Designing a nanobody against a colubrid CARD17 protein

The target was caspase recruitment domain-containing protein 17 isoform X1, from Colubridae.

Target sequence: MADKKLGEVRTEFIKRVNKTIIKQLLDELLCVGIMSDEEVEEVNVTDKTQDQARILIDNVRKKGPEASRRFIVFLLDRNAFLAEQLDLQAFTAVMLNLLGSACQKFRKSLT

Starting nanobody, numbered sequentially along the chain: QVQLQESGGGLVQAGGSLRLSCAASGRTDSVLVMGWFRQAPGKEREFVAAVFWRSGLTYNADSVKGRFTISRDNAKNTVSLQMNSLKPEDTAVYYCAALASPPGTPEFYLYWGQGTQVTVSS

Co-folded model of the target and the binder:
């Protein structure tokens, strides 16, 4: 779901993103272990912002829905303007419902 | 760990208003999103509204758009839900929720309050 959503917004993300947002995403994805130092460096050594954006979003999308959820939430939390242009806020309910369902099963097993 | 405590629930007549509050404590520095879910008897828990903590961006479920307003107070680590034009269909247990992403972990953590009852009589 989240990885398919990234596929849907890919073209608009590449058009609209700037280097500041890319750096913020790389820092977050590295910090949480979704991207490796080598993967981050591959983006950093690329000259054009649009090519950096392509490498970044495709790396995250190919890693599946969990990595893609992290990308979307970070963007919604750090850059409301870009997130709104990509219409990502509507995905919030779907995403939180999926995460909530997983927590319901965990809570039942503890009680 | 993030702990959540709701307040403000109660009994109200249809057409009335209530304001729910949720206080977050513990490791709140990793919170990305706070919001509200509700569960009516015999129904699945459903999303109501959320606010992104840093950006302030909000999102409401269609069923409550125009009637409910979510807001945040970063200084007090609280989120509030102003509920106007209440209907009997809004009767449910309302749960505060927080989505956190602590450093050094690949997973989101979703924390829940214990819930507060809202009853709307006709």
């Amino acid at each position: 779901m989240a990885d398919k959503k990234l596929g849907e917004v890919r073209t608009e993300f590449i058009k609209r993103v700037n280097k500041t947002i890319i750096k913020q995403l790389l820092d977050e994805l590295l910090c949480v272990g979704i991207m490796s130092d080598e993967e981050v460096e591959e983006v950093n050594v690329t000259d054009k912002t649009q090519d950096q954006a392509r490498i970044l979003i495709d790396n995250v999308r190919k890693k599946g829905p969990e990595a893609s959820r992290r990308f979307i939430v970070f963007l919604l939390d750090r850059n409301a303007f870009l997130a709104e242009q990509l219409d990502l806020q509507a995905f919030t309910a779907v995403m939180l419902n999926l995460l909530g369902s997983a927590c319901q099963k965990f809570r039942k097993s503890l009680t | 760990q993030v702990q959540l405590q709701e307040s403000g629930g109660g009994l109200v007549q249809a057409g009335g208003s209530l304001r729910l509050s949720c206080a977050a404590s513990g490791r709140t520095d990793s919170v990305l999103v706070m919001g509200w879910f509700r569960q009516a008897p015999g129904k699945e828990r459903e999303f109501v509204a959320a606010v992104f903590w840093r950006s302030g961006l909000t999102y409401n479920a269609d069923s409550v758009k125009g009637r409910f307003t979510i807001s945040r107070d970063n200084a007090k680590n609280t989120v509030s839900l102003q509920m106007n034009s209440l209907k009997p269909e809004d009767t449910a247990v309302y749960y505060c929720a927080a989505l956190a992403s602590p450093p050094g972990t690949p997973e989101f953590y979703l924390y829940w309050g214990q819930g507060t009852q809202v009853t709307v009589s006709s």

All structures and outcomes described here were computed, and none was measured in an experiment.

The first trial tested L99H in the nanobody's CDR3 loop, and the variant was predicted to bind far less strongly than the starting sequence. The leucine had rested against target V73, L96 and the target's own L99. With histidine, the complex could not be modelled reliably, so its contacts were unknown. A polar ring was probably a poor match for this hydrophobic patch, where it would give up water with little hydrogen bonding in return. The starting design remained the parent sequence.

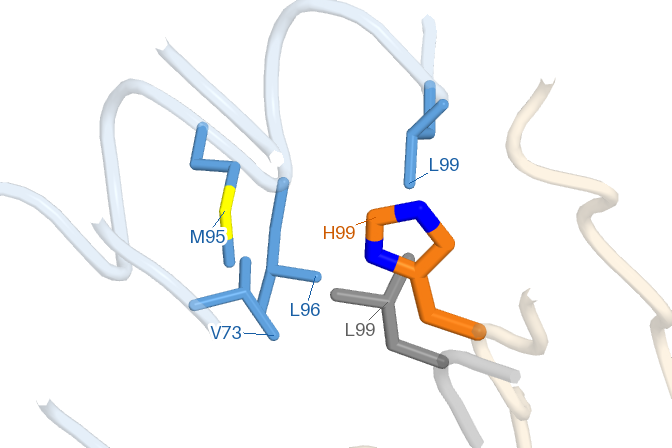
L99H with target V73, M95, L96 and L99, showing the old side chain in gray, the new one in orange and target residues in blue. These views use one predicted model apiece and draw its polar contacts as dashes; the text goes by what most predictions agree on, which may be fewer bonds.

Introduced into the parent sequence, the CDR3 substitution L110F tightened predicted binding. Leucine had contacted target L99, whereas phenylalanine reached both L99 and G100. Glycine leaves a helix backbone exposed, and a broad, flat ring may have covered that surface better. Elsewhere, binder Y59 traded target A93 for T92, and binder R45 was no longer near the like-charged target R107, which may also have helped. L110F was carried forward.

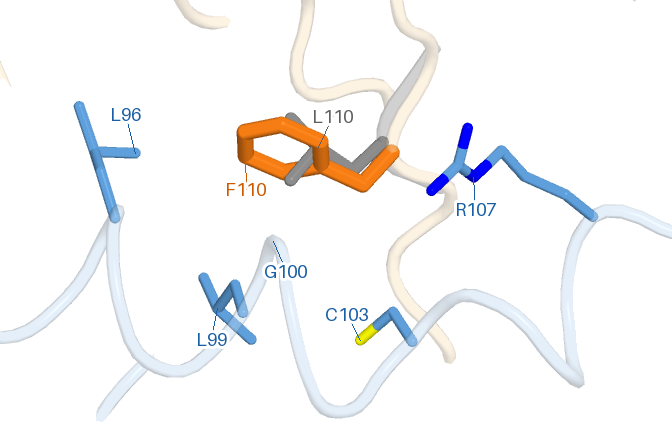
L110F with target L96, L99, G100, C103 and R107.

The computed effect of F52Y, in CDR2, was favorable. Tyrosine kept the ring's contacts with target L76, D77 and T92, and added a hydrogen bond to T92. The likely benefit was that the extra hydroxyl found a polar partner without sacrificing packing. In CDR3, binder L99 and F110 gained contact with target L96, while binder L99 lost target V73. F52Y joined L110F in the parent sequence.

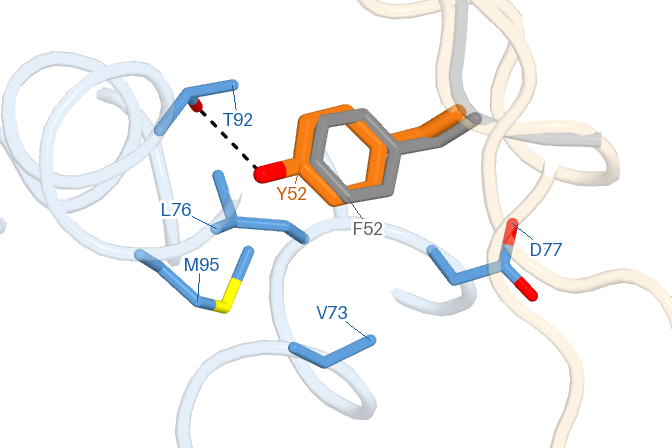
F52Y with target V73, L76, D77, T92 and M95.

Variant P106R, in CDR3, was predicted to leave affinity about the same. Proline had leaned on target I34 and hydrogen-bonded through its backbone to target R70. Arginine kept the I34 contact, added packing against target V32, and replaced the R70 bond with bonds to the backbone of target V32 and G33. These gains may have been offset by the lost bond and the loss of proline's rigidity. The substitution was not kept.

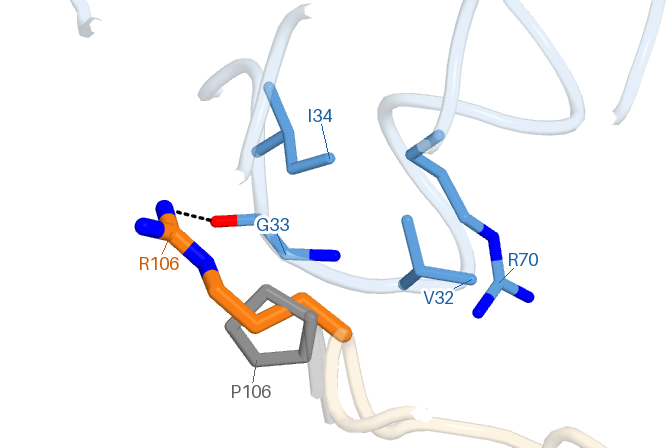
P106R with target V32, G33, I34 and R70.

When F110E was assessed, the variant bound far less strongly than the parent sequence in the prediction. Phenylalanine had covered target L96, L99 and G100, while glutamate met L99 and C103. Binder F37 also lost target N97, and binder L99 lost target L96. A carboxylate is costly to remove from water, and this largely nonpolar stretch of helix probably offered little compensation. F110 stayed.

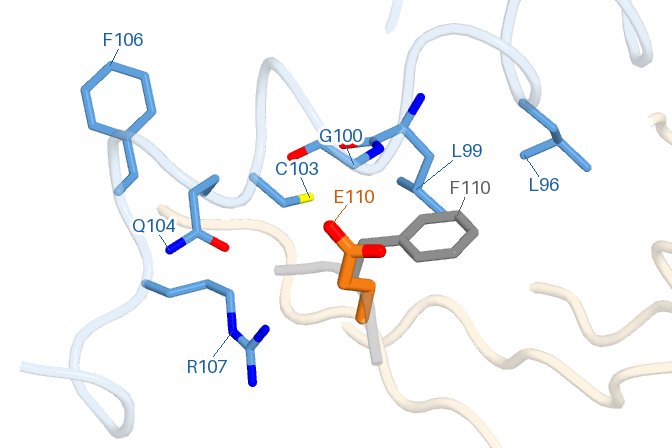
F110E with target residues including L96, L99, G100 and C103.

Placed in CDR1 of the parent sequence, L32S strengthened modelled binding. Leucine had sat against target V73, whereas the small, polar serine only grazed target V73 and D77, so the direct contacts did not explain the gain. In CDR3, however, binder S101 switched to using its backbone to hydrogen-bond with target R70, and binder P102 gained a backbone bond to the same arginine. Removing bulk may have let that loop settle more favorably. L32S was carried forward with F52Y and L110F.

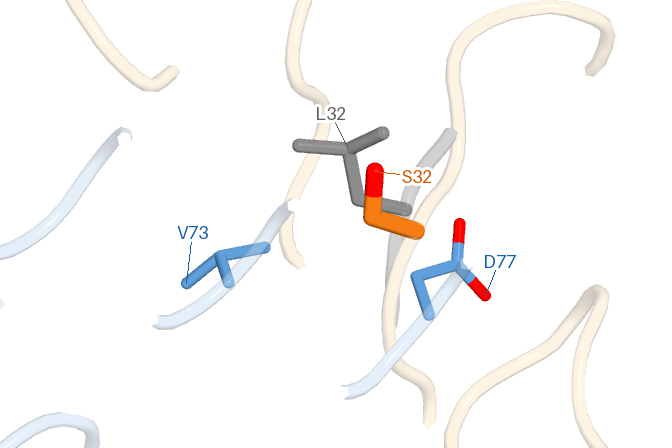
L32S with target V73 and D77.

The predicted effect of F108V, in CDR3, was detrimental. The phenylalanine had spanned target R69, R70, V73 and L99, and valine retained only L99. The backbone hydrogen bond from binder P106 to target R70 also disappeared. An aromatic ring can lie along arginine side chains as well as aliphatic ones, and valine, although hydrophobic, was probably too short to bridge them. The parent sequence kept F108.

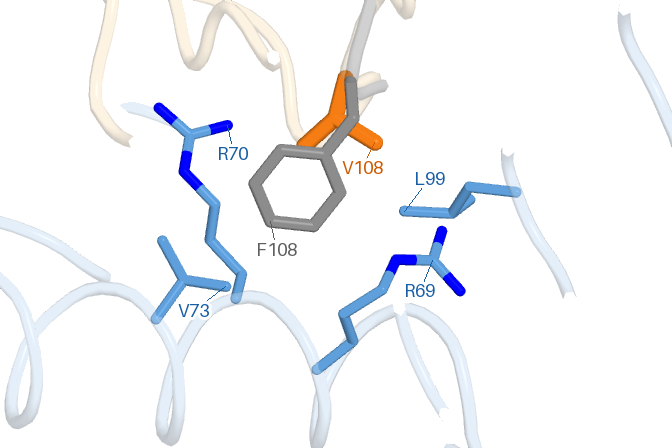
F108V with target R69, R70, V73 and L99.

Variant Y59K, in CDR2, was computed to lower affinity sharply. Tyrosine had lain across target Q89, A90 and T92. Lysine made only glancing contact with target L88 and T92, and the nanobody shifted on the target. This suggested that the ring helped seat the binder in a way that a flexible, charged chain could not. The substitution was dropped.

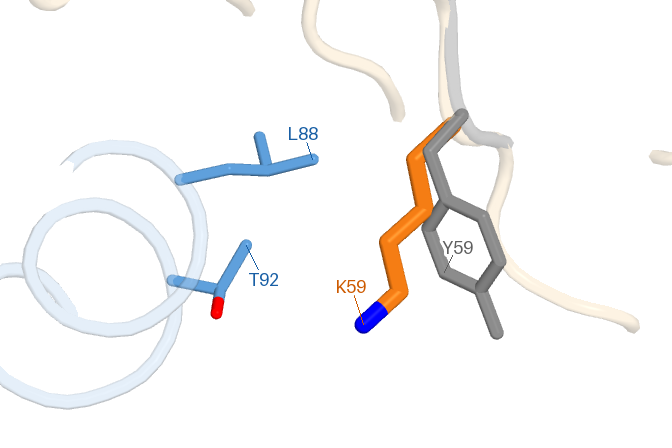
Y59K with target L88 and T92, with the old binder superimposed on the new pose.

The next trial examined F110V, which was predicted to bind less strongly than the parent sequence. Valine still touched target L99 and G100 but no longer reached L96. Binder L99 also lost its contact with target L99, and binder P102 and P106 lost their backbone bonds to target R70. Staying nonpolar appeared less damaging here than introducing glutamate, but the position seemed to need the ring's reach too. F110 was retained.

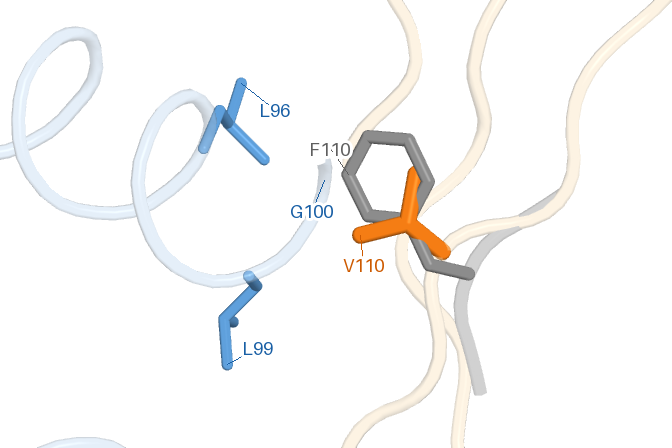
F110V with target L96, L99 and G100.

Built into the parent sequence, Y59F roughly preserved predicted binding. Phenylalanine met the same target residues as tyrosine, namely Q89, A90 and T92. Together with the lysine result, this implied that the ring mattered at position 59 and the hydroxyl was dispensable, unlike at position 52, where tyrosine had found a hydrogen-bond partner. With no clear gain, Y59 stayed.

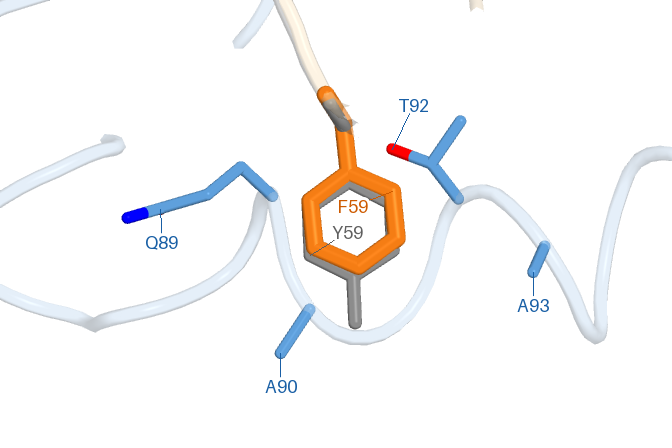
Y59F with target Q89, A90, T92 and A93.

The modelled effect of P102Y, in CDR3, was essentially neutral. Proline's backbone bond to target R70 was lost, and tyrosine merely brushed target V32. Binder S101 also lost its backbone bond to R70, and binder L99 lost target L96. In return, binder P103 met target C31 and binder E107 met target E66. The loop seemed to have exchanged one set of contacts for another of similar worth, and the parent sequence was unchanged.

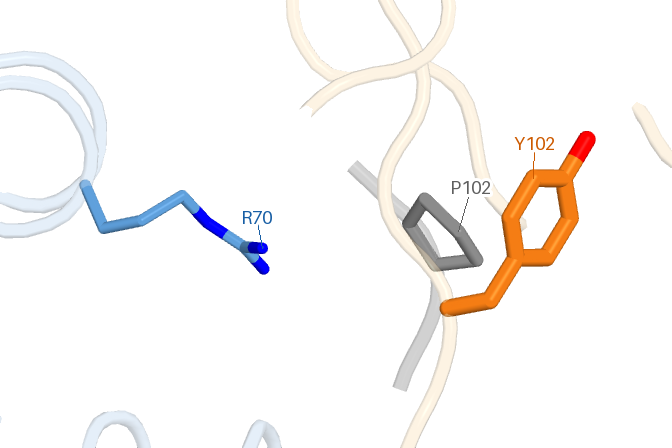
P102Y with target R70.

Variant F108W was predicted to reduce affinity. Tryptophan held on to target R70 and V73 but gave up target R69 and L99. Binder S101 and P102 lost their backbone bonds to R70, and binder L99 parted from target L96. The larger ring system may have disturbed the surrounding loop. Since valine had also fared worse, this site appeared to select for size and shape, and F108 was kept.

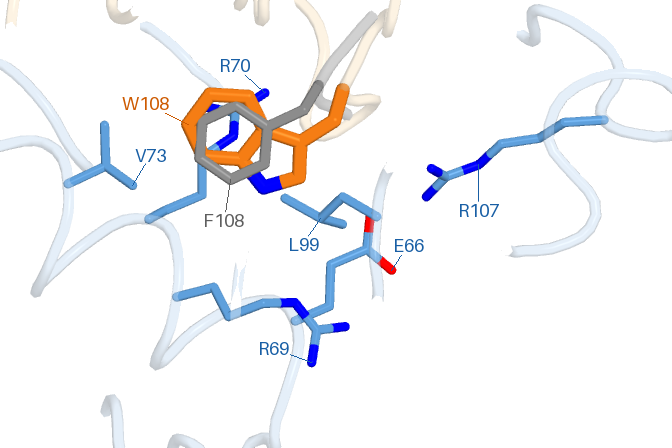
F108W with target E66, R69, R70, V73, L99 and R107.

In the trial of P106M, the variant was computed to bind about as strongly as the parent sequence. Methionine preserved proline's contact with target I34 and the backbone bond to target R70, adding packing against target E66 and a backbone-to-backbone bond with target V32. As with arginine, new contacts brought no clear benefit, perhaps because a more flexible residue costs more to hold in place. P106 remained.

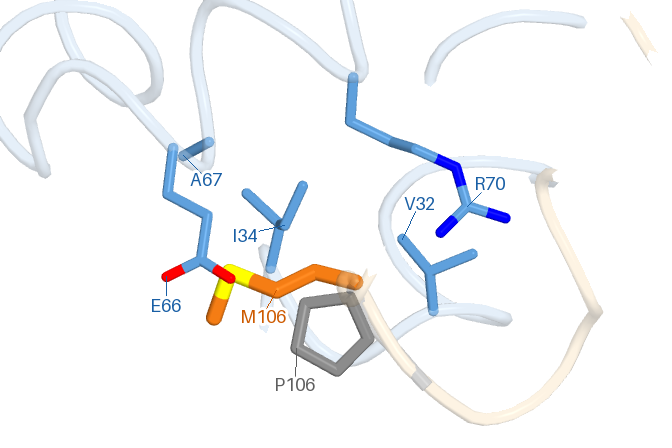
P106M with target V32, I34, E66, A67 and R70.

Made in CDR3 of the parent sequence, E107D left predicted binding about the same. Both glutamate and aspartate only skimmed target R70. Shortening a side chain that was scarcely engaged, while keeping its negative charge, presumably changed little at the interface. The substitution was not adopted.

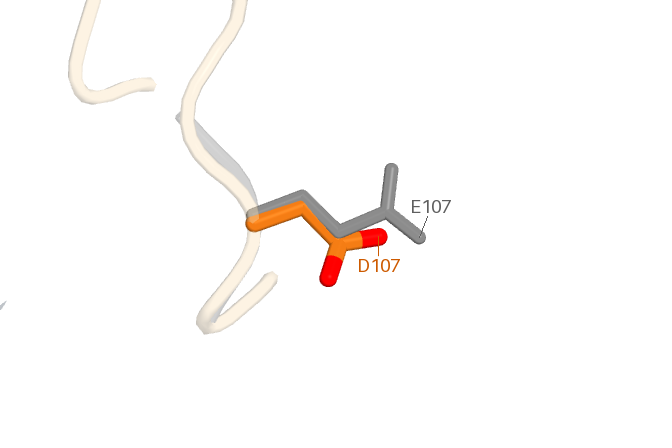
E107D, with no target residue near enough to be drawn.

The computed effect of R54W, in CDR2, was roughly neutral. Tryptophan kept the backbone hydrogen bond to target D77 and the packing against target D77 and R78. It removed arginine's salt bridge with D77, but also the positive charge beside R78. The lost attraction and the relieved repulsion may have cancelled. R54 stayed in the parent sequence.

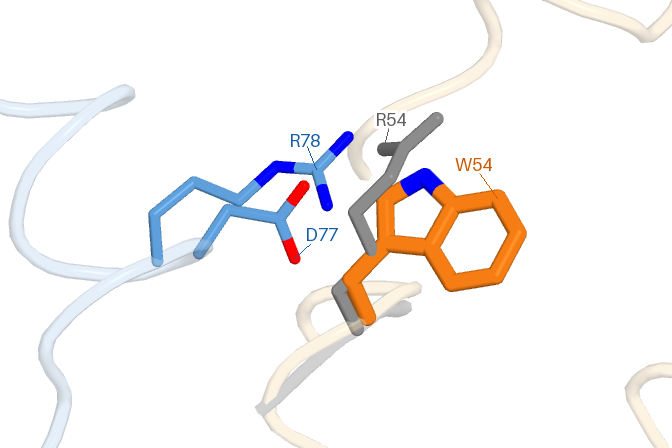
R54W with target D77 and R78.

Variant Y52N was predicted to lower affinity greatly. Tyrosine had nestled against target L76, D77 and T92 while hydrogen-bonding to T92. With asparagine, no dependable binding arrangement emerged, so there were no new contacts to compare. Asparagine can form hydrogen bonds, but it probably lacked the reach and packing surface that both phenylalanine and tyrosine had supplied. Y52 was retained.

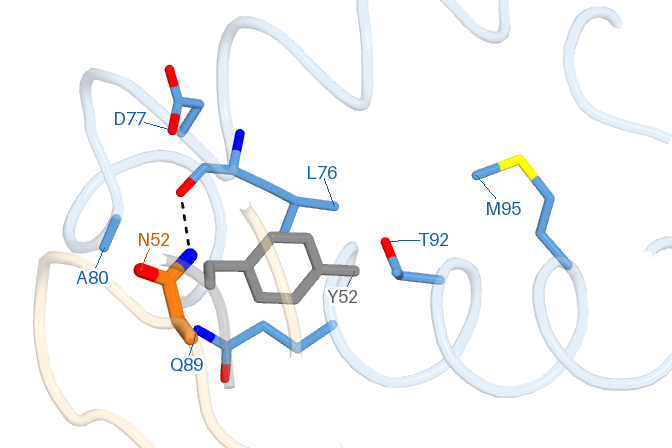
Y52N with target L76, D77, A80, Q89, T92 and M95.

The best design overall was L32S/F52Y/L110F. It was predicted to bind far better than the starting nanobody, and its interface was modelled with confidence.

Final sequence: QVQLQESGGGLVQAGGSLRLSCAASGRTDSVSVMGWFRQAPGKEREFVAAVYWRSGLTYNADSVKGRFTISRDNAKNTVSLQMNSLKPEDTAVYYCAALASPPGTPEFYFYWGQGTQVTVSS

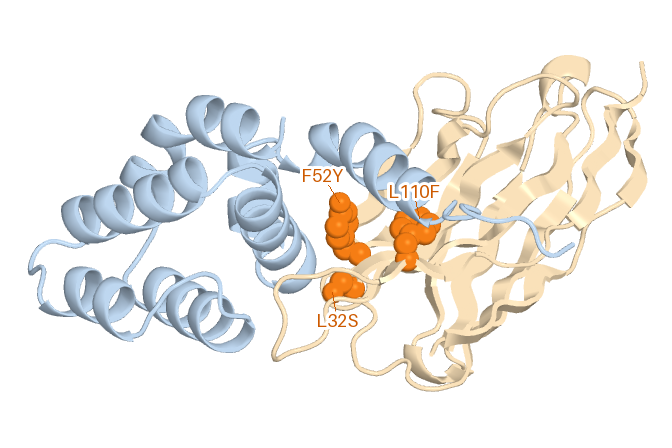
The whole final complex, with the target in pale blue, the binder in pale orange and the side chains that differ from the start as orange spheres.

The predictions favored a binder that laid well-fitted aromatic rings against the target's helices. Position 52 did best with tyrosine, which combined packing on target L76 and D77 with a hydrogen bond to T92. Position 59 accepted tyrosine or phenylalanine over target Q89, A90 and T92. Phenylalanine was preferred at 108, against target R69, R70, V73 and L99, and at 110, across target L96, L99 and G100. Leucine at binder position 99 shared that hydrophobic surface, alongside the framework residues F37, F47 and W112, which were never varied.

Around this core, the favored design used backbone hydrogen bonds from CDR2 to target D77 and from CDR3 to target R70, with a small serine preferred over leucine at binder position 32. Binder positions 54, 102, 106 and 107 tolerated the substitutions tried without improving. The predictions argued against shrinking 108 or 110 to valine or enlarging 108 to tryptophan, and most strongly against replacing the core rings and leucine with polar or charged side chains, as in Y52N, Y59K, L99H and F110E.